Q: The target is an NR LBD domain-containing protein from Strongyloidea, possibly just one domain of it.

Target sequence: MHRHVVKVFRETQITLEEYCFVKTLILFSGVAPLTDAGTEVVLRARRKYAALLSEYIATTRPDLTTDEQLERFSLLFSTIPYMMVRILCTSRST

Starting nanobody (both chains are numbered sequentially): EVQLVESGGGLVQAGGFLRLSCELRGSTVDNYIIAWFRQAPGKEREFVAGMVWIDLYKEFVKGRFTISRDNAKSTVYLQMSSLKPEDTAIYFCARGELGGNPLRKEYYDYWGRGTQVTVSS

The two are predicted to dock like this:
């Protein structure tokens, strides 16, 4: 696991539900090449699940200010490329 | 080479509107993080709004500012309404790679020169 991912997950104390959202976003991050129709489906899915993660944080962490909730989303979101690279490398090997 | 060019700044009265544009020359908008930062005199450059698959806004602009894009023109916009004197700053457009905290200026590799926004009372 990339050092950035471990650091962020430790610092945020990521919940199981947040981890499931991150995993879902990873699935929609690494799909290429795409048709025009497939690209639109992926773009919609990215927006949908990113919005759901943001809403999940807002509803489960009302103790955080709006800007603190934004920080939490941004930290979790920042892990996606590092986890995506690992998934892509594994897929090519198998 | 990537170059970001901001435009649309100016002098406006409180309660007014402005639309900032950021043209990304030599770059697309997709697959990058794109954000607007601002810097008031004597202050640090601060995140205002960004595009990270969804639209992100700091609380101090939420409901007043809207970020948007035109992929065909490789352009990102910041529509500003209900402007206040405290919004007076130089507004910068920035592009970064996915893989860092999009709220932090350190994760952006390309910056425009900025456009001045001045809001009079």
């Amino acid at each position: 696991m990339h050092r950035h991912v471990v650091k962020v997950f430790r610092e945020t104390q990521i919940t199981l539900e947040e981890y499931c959202f991150v995993k879902t976003l990873i699935l929609f991050s690494g799909v290429a090449p795409l048709t025009d129709a497939g690209t639109e489906v992926v773009l919609r899915a990215r927006r949908k699940y990113a919005a759901l993660l943001s809403e999940y944080i807002a509803t489960t962490r009302p103790d955080l200010t709006t800007d603190e909730q934004l920080e939490r989303f941004s930290l979790l979101f920042s892990t996606i490329p590092y986890m995506m690279v690992r998934i892509l490398c594994t897929s090519r090997s198998t | 080479e990537v170059q970001l060019v901001e435009s649309g700044g100016g002098l406006v009265q409180a309660g007014g509107f402005l639309r900032l544009s950021c043209e990304l020359r030599g770059s697309t908008v997709d697959n990058y993080i794109i954000a607007w930062f601002r810097q008031a005199p004597g202050k640090e450059r601060e995140f205002v709004a960004g595009m990270v698959w969804i639209d992100l806004y700091k609380e101090f602009v939420k409901g007043r500012f809207t970020i948007s894009r035109d992929n065909a023109k490789s352009t990102v916009y910041l529509q500003m309404s209900s402007l206040k004197p405290e919004d007076t700053a130089i507004y910068f457009c920035a592009r970064g790679e996915l893989g860092g905290n999009p709220l932090r200026k350190e994760y952006y590799d390309y910056w425009g020169r900025g456009t001045q926004v001045t809001v009079s009372s």

A: Every structure and binding outcome here is computed, and none is measured.

Q: What does Ile54Phe/Gly100Asp do to predicted affinity?

A: It reduces it sharply. The binder's Ile54, in CDR2, rests against the target's Arg47, Ala50, Ala51 and Phe73, while its Gly100, in CDR3, grazes target Ser74 and Ser78. The variant has no reliable pose. A bulky ring or a new charge may fit poorly, but either mutation could be responsible.

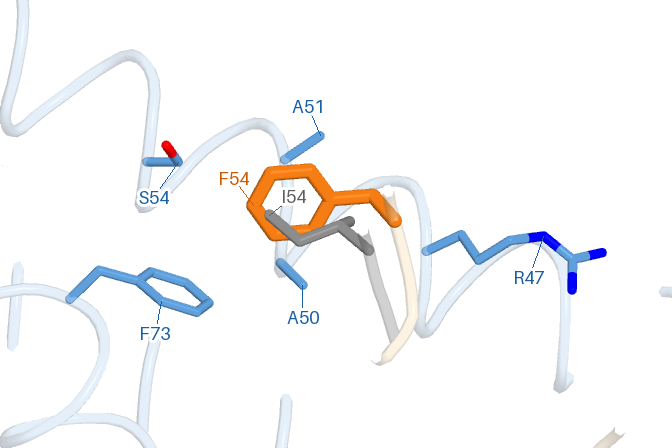
Ile54Phe near target Arg47, Ala50, Ala51 and Phe73, with the old side chain gray, the new one orange and target residues blue. Dashes in these pictures mark polar contacts in a single prediction; some don't hold up in repeat predictions, and the text doesn't count them.

Q: Is Trp53His/Lys58His predicted to be beneficial, detrimental or neutral?

A: Strongly detrimental. The binder's Trp53 covers target Leu25, Ser29, Arg46 and Phe77, and its backbone hydrogen-bonds to Arg47. Binder Lys58 only brushes target Asp67 and Leu70. No trustworthy complex emerges, plausibly because histidine cannot cover as much surface as tryptophan, though the two mutations are not separated.

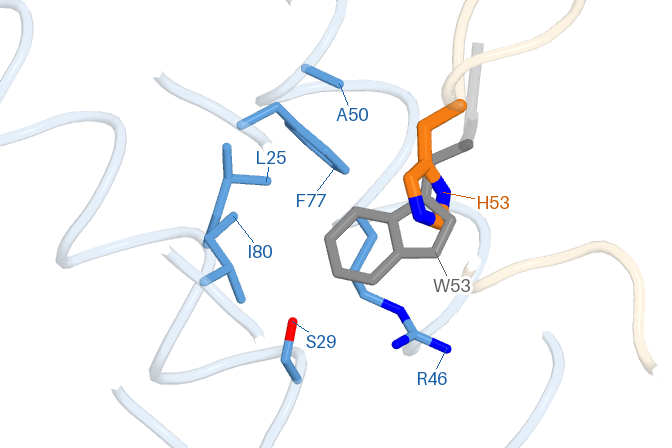
Trp53His beside target Leu25, Ser29, Arg46 and Phe77.

Q: Does Lys58Arg/Gly99Phe lose or gain predicted affinity?

A: It gains, and becomes the parent sequence. Binder Arg58 forms a salt bridge with target Asp67, which lysine hardly reaches. In CDR3, Gly99 only skims target Ser78, Pro81 and Tyr82, whereas Phe99 lies against Ser29, Ile80, Pro81 and Met84. Both the charge pair and the added nonpolar packing could contribute.

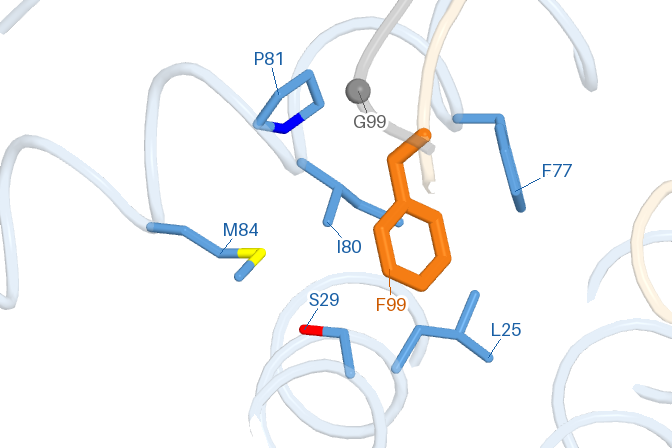
Gly99Phe near target Ser29, Ile80, Pro81 and Met84, with the earlier binder overlaid on the variant's pose.

Q: Is Ile54Val/Phe99Ile deleterious to predicted binding?

A: Yes, deleterious. Binder Val54 keeps target Ala50, Ala51 and Phe73 but lets go of Arg47. Ile99 gives up the ring's packing and makes only glancing contact with target Pro81 and Tyr82. That looks like the larger loss, and new contacts elsewhere, including binder Arg58 on target Leu70, apparently do not compensate.

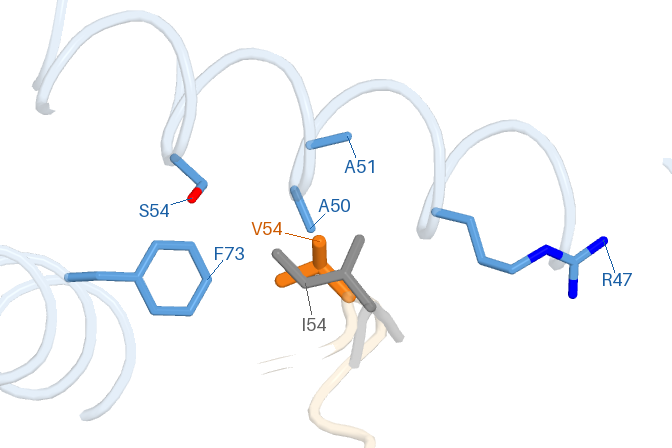
Ile54Val among target Arg47, Ala50, Ala51, Ser54 and Phe73.

Q: How does Ile54Val/Leu98Pro affect modelled affinity?

A: It raises it, and both mutations join the parent sequence. Binder Val54 sits against target Ala50, Ala51, Ser54 and Phe73. Pro98, like the leucine, scarcely meets target Arg46 and Phe77, so any benefit from it may come from stiffening CDR3. Binder Trp53 trades target Leu25 for packing on Leu43 and Arg47, while Arg58 gains Leu70 and Phe99 leaves Met84. Since valine works here, Phe99Ile is the likelier cause of the previous decline.

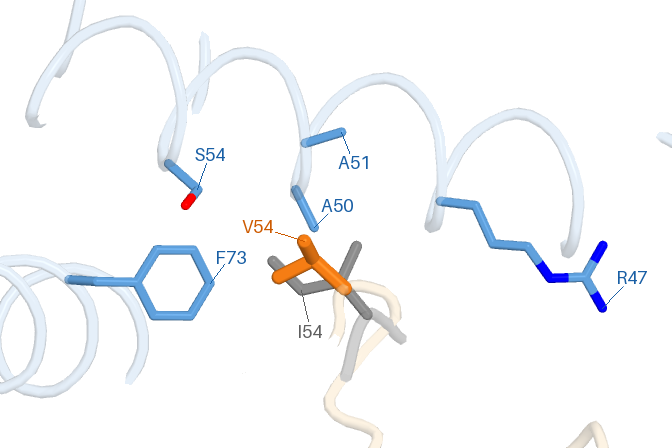
Ile54Val beside target Ala50, Ala51, Ser54 and Phe73.

Q: Which label fits the prediction for Gly100Pro/Leu103Asp: beneficial, detrimental or neutral?

A: Detrimental, by a wide margin. In the parent sequence, Leu103 of CDR3 leans on target Leu70, Glu71 and Ser74, and Gly100 lightly touches the stretch from Ser74 to Pro81. The variant's placement is uncertain. Aspartate would replace a greasy side chain with a negative charge near target Glu71, and proline could distort the loop.

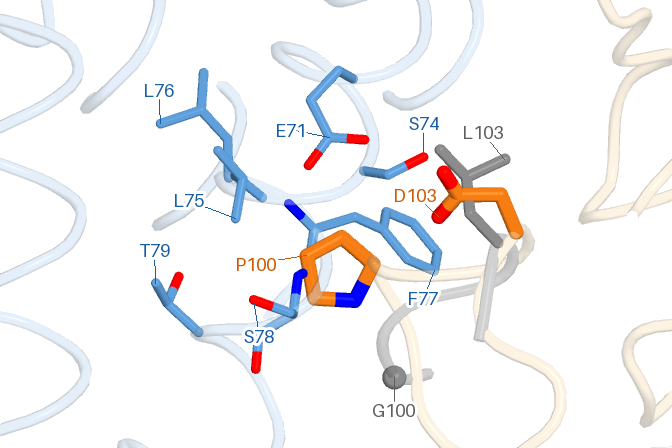
Leu103Asp and Gly100Pro near target Glu71, Ser74, Phe77 and Ser78, with the variant laid onto the parent's pose.

Q: Relative to the parent sequence, is Arg58Asn/Leu103Asp expected to lose or gain affinity?

A: It loses heavily, and no dependable pose is found. Asparagine cannot replace the salt bridge from binder Arg58 to target Asp67, and both original side chains touch target Leu70. Leu103Asp is again part of a steep drop, which casts suspicion on it without isolating it.

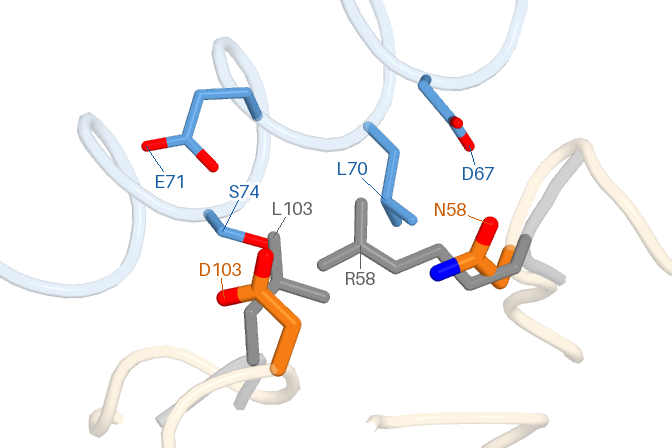
Leu103Asp and Arg58Asn near target Asp67, Leu70 and Glu71, with the variant superimposed on the parent's pose.

Q: Does Leu56Val/Phe99Tyr harm predicted binding?

A: Yes, severely. Shortened to valine, binder Leu56 keeps target Leu70 but loses Phe73. Phe99 in this parent sequence touches target Leu25, Ser29, Arg46, Phe77, Ile80 and Pro81, whereas Tyr99 meets only Pro81 and Met84. Its hydroxyl may not suit that largely nonpolar site. Binder Val52 picks up target Phe73, seemingly too little to offset these losses.

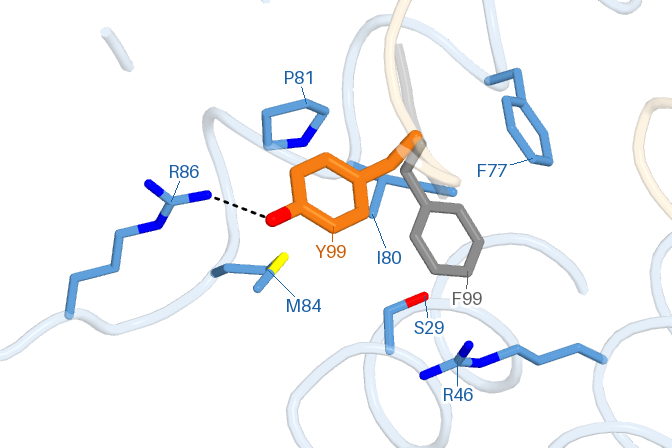
Phe99Tyr near target Ser29, Phe77, Ile80, Pro81 and Met84.

Q: What happens to predicted affinity with Arg58Asn/Glu59Lys?

A: It falls steeply. Binder Arg58 pairs with target Asp67, while Glu59 rests on Thr66 and hydrogen-bonds to Asp67 through its backbone. Lysine might seem a good neighbor for that aspartate, yet the variant has no convincing pose. A positive charge one position along may be no substitute for arginine's bridge.

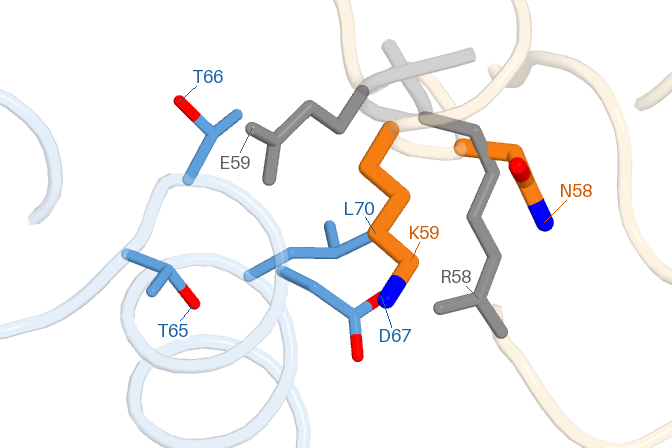
Glu59Lys and Arg58Asn beside target Thr66, Asp67 and Leu70.

Q: Does Pro98Gln/Phe99Leu come out beneficial, detrimental or neutral in the predictions?

A: Neutral, so the parent sequence stays. Binder Gln98 hardly touches target Pro81, and Leu99 exchanges the ring's broad contact for Pro81 and Tyr82. Binder Ile33 gains target Phe77, and Trp53 shifts from Leu43 and Arg47 toward Leu25 and Ser29. This rearrangement may compensate, so a ring at 99 does not appear indispensable.

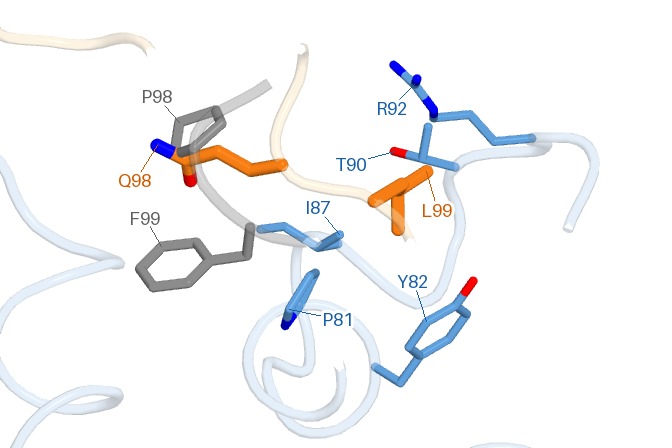
Phe99Leu and Pro98Gln near target Pro81 and Tyr82, with the parent laid onto the variant's pose.

Q: Is affinity predicted to be lost or gained with Asn31Asp/Val52Thr?

A: Lost, and by a lot. Binder Asn31, in CDR1, grazes target Thr39, Leu43 and Arg46, while aspartate makes no lasting contact. Thr52 touches target Phe77 as valine does, but brings a hydroxyl to a nonpolar ring. Binder Asp30 also leaves target Leu43, and Arg58 leaves Leu70. These modest changes only partly explain so large a drop.

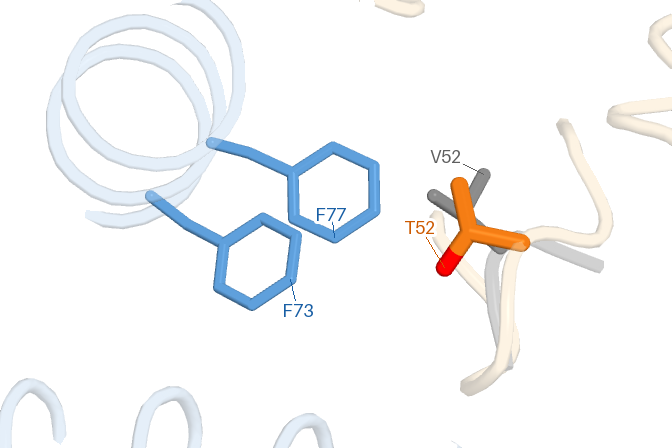
Val52Thr next to target Phe73 and Phe77.

Q: Is Arg58Lys/Pro102Ser expected to be deleterious?

A: Yes, strongly. Binder Lys58 still touches target Leu70 but loses the bridge to Asp67, suggesting that arginine's reach and shape matter beyond its charge. In CDR3, Ser102 replaces proline's packing against target Ser74 with a hydrogen bond, possibly at the cost of a looser loop.

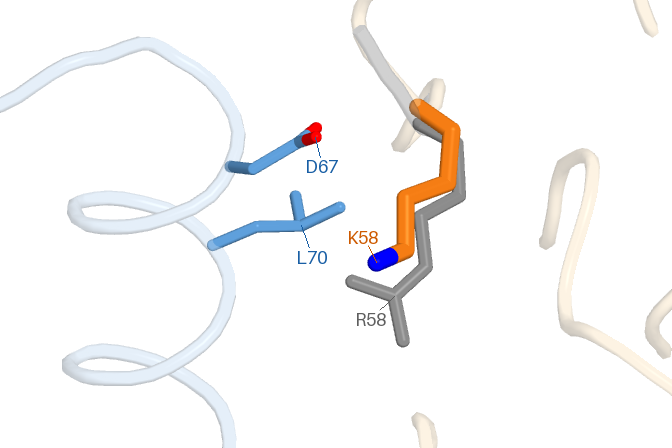
Arg58Lys beside target Asp67 and Leu70.

Q: What does Glu59Leu/Leu103Val do to computed affinity?

A: It reduces it. Binder Leu59 preserves both the contact with target Thr66 and the backbone hydrogen bond to Asp67. Val103 keeps target Leu70 and Ser74 but falls short of Glu71. The shorter side chain at 103 is the more visible explanation, though the lost charge at 59 could also matter.

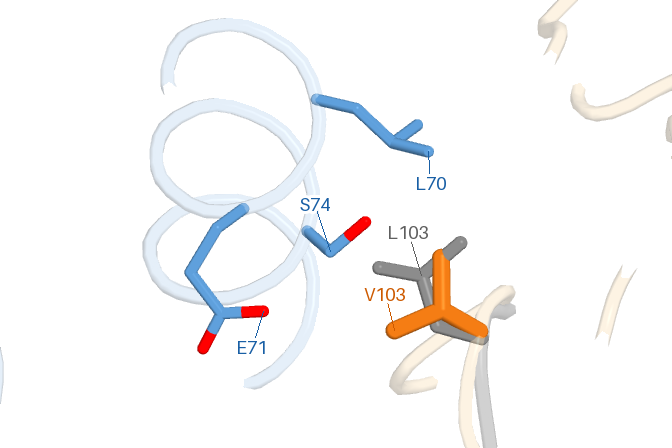
Leu103Val against target Leu70, Glu71 and Ser74.

Q: How is Val52Leu/Trp53Tyr best labelled: predicted beneficial, detrimental or neutral?

A: Detrimental. Binder Leu52 stays on target Phe77. Tyr53 keeps Arg46, Arg47 and Phe77, adds Ala50 and hydrogen-bonds to Arg46, but loses Leu43. Binder Arg58 also parts from target Leu70, and Phe99 from Leu25. The new polar bond apparently does not repay the lost nonpolar packing.

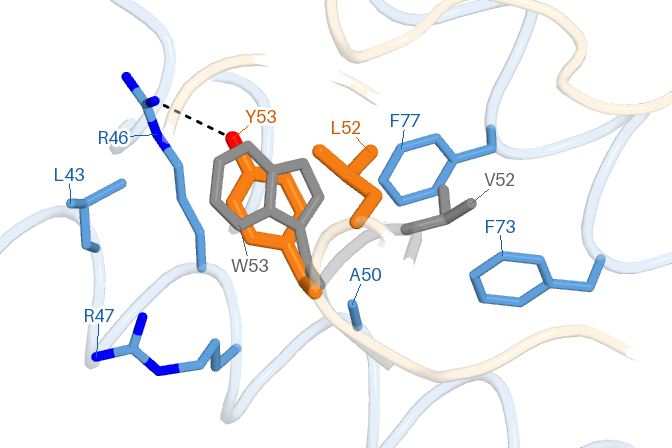
Trp53Tyr and Val52Leu near target Leu43, Arg46, Arg47 and Phe77.

Q: Does Asn31Trp/Glu59Asp gain or lose modelled affinity?

A: Neither, and the parent sequence is kept. Where asparagine barely reaches, binder Trp31 spreads across target Val31, Ala32, Pro33, Thr39, Val42, Leu43 and Arg46, with a backbone hydrogen bond to Arg46. Asp59 adds hydrogen bonds to target Thr66 and Asp67 but puts its negative charge close to Asp67. Repulsion may cancel the gains, or the extra contacts may simply be worth little.

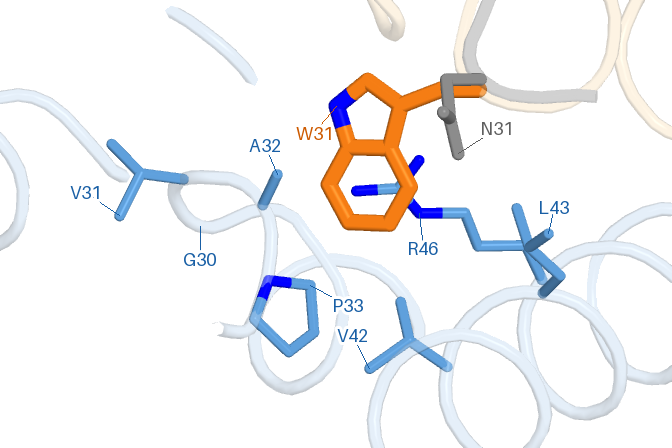
Asn31Trp beside target Val31, Ala32, Pro33, Leu43 and Arg46.

Q: Is Val54Leu/Arg58Lys deleterious in the predictions?

A: Yes, very. Binder Leu54 retains target Ala50 and Phe73 but loses Ala51 and Ser54, so a larger side chain buys less contact. Lys58 again fails to bridge to target Asp67. Binder Asp30, Phe47 and Phe99 also lose target Leu43, Leu70 and Leu25 respectively, suggesting a poorer fit across the interface.

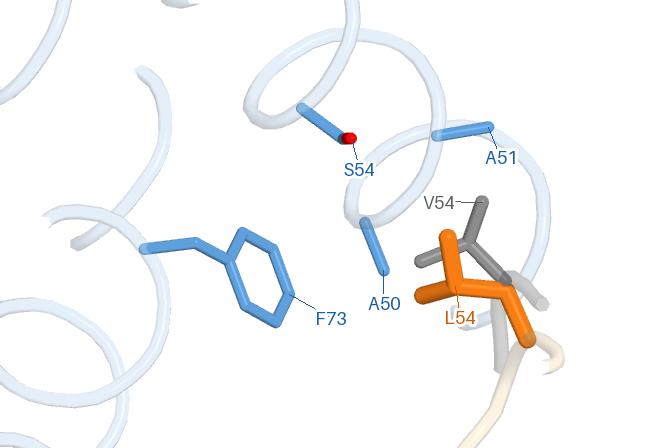
Val54Leu among target Ala50, Ala51, Ser54 and Phe73.

Q: How does Tyr57Arg/Gly100Phe change predicted affinity?

A: It lowers it greatly, leaving no well-defined pose. Binder Tyr57 only skims target Thr66 and Leu70, and Gly100 passes lightly over Ser74, Phe77, Ser78 and Pro81. Such faint contacts do not explain the result. There may be no room for a side chain at 100, or the loop may need glycine's flexibility, but Tyr57Arg could also be responsible.

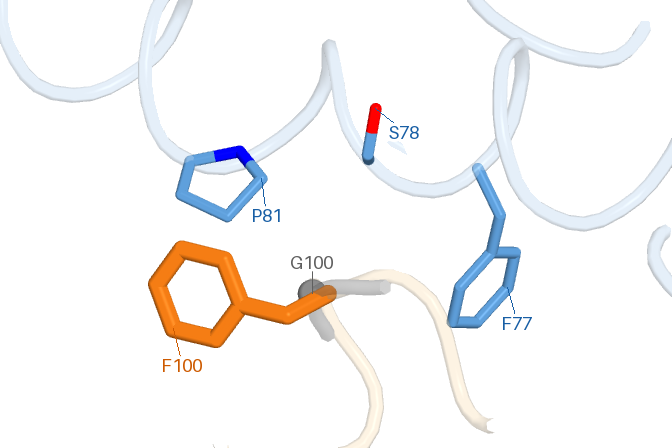
Gly100Phe near target Phe77, Ser78 and Pro81, with the variant placed on the parent's pose.

Q: Which design is best overall?

A: The one carrying Ile54Val/Lys58Arg/Leu98Pro/Gly99Phe. It is predicted to bind far better than the starting nanobody, and its interface is modelled with confidence.

Its sequence: EVQLVESGGGLVQAGGFLRLSCELRGSTVDNYIIAWFRQAPGKEREFVAGMVWVDLYREFVKGRFTISRDNAKSTVYLQMSSLKPEDTAIYFCARGEPFGNPLRKEYYDYWGRGTQVTVSS

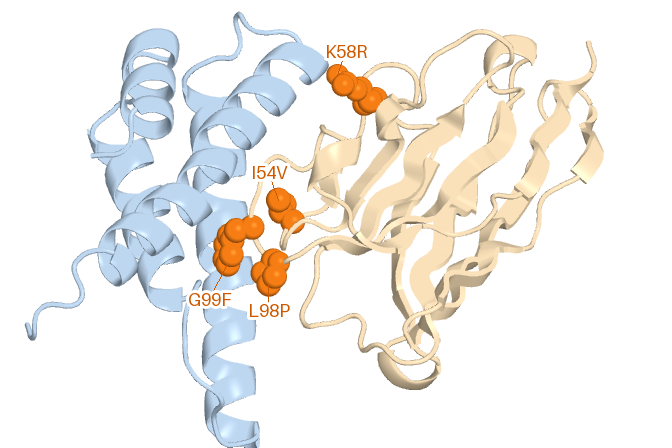
The whole final complex, with the target pale blue, the binder pale orange and side chains that differ from the start as orange spheres.

Q: What does this target want from a binder?

A: The predictions favor nonpolar packing on its helices, with a salt bridge to Asp67. In the binder's CDR2, that means valine at 52 on target Phe77, tryptophan at 53 across Leu43, Arg46, Arg47 and Phe77, compact valine at 54 by Ala50, Ala51 and Phe73, and leucine at 56 spanning Leu70 and Phe73. Arginine at 58 supplies the bridge, while 59 reaches the same aspartate through its backbone.

In CDR3, they favor phenylalanine at 99 toward target Phe77, Ile80 and Pro81, although leucine holds level when paired with Gln98. They also favor keeping binder Gly100, Pro102 and a full-length Leu103 against target Leu70, Glu71 and Ser74.

Because the mutations come in pairs, the warnings are inferences. The predictions disfavor replacing the binder's Arg58 or Gly100, shrinking 53, 56 or 103, putting leucine or phenylalanine at 54, adding a hydroxyl at 52 or 99, and placing an acid at 103 beside target Glu71.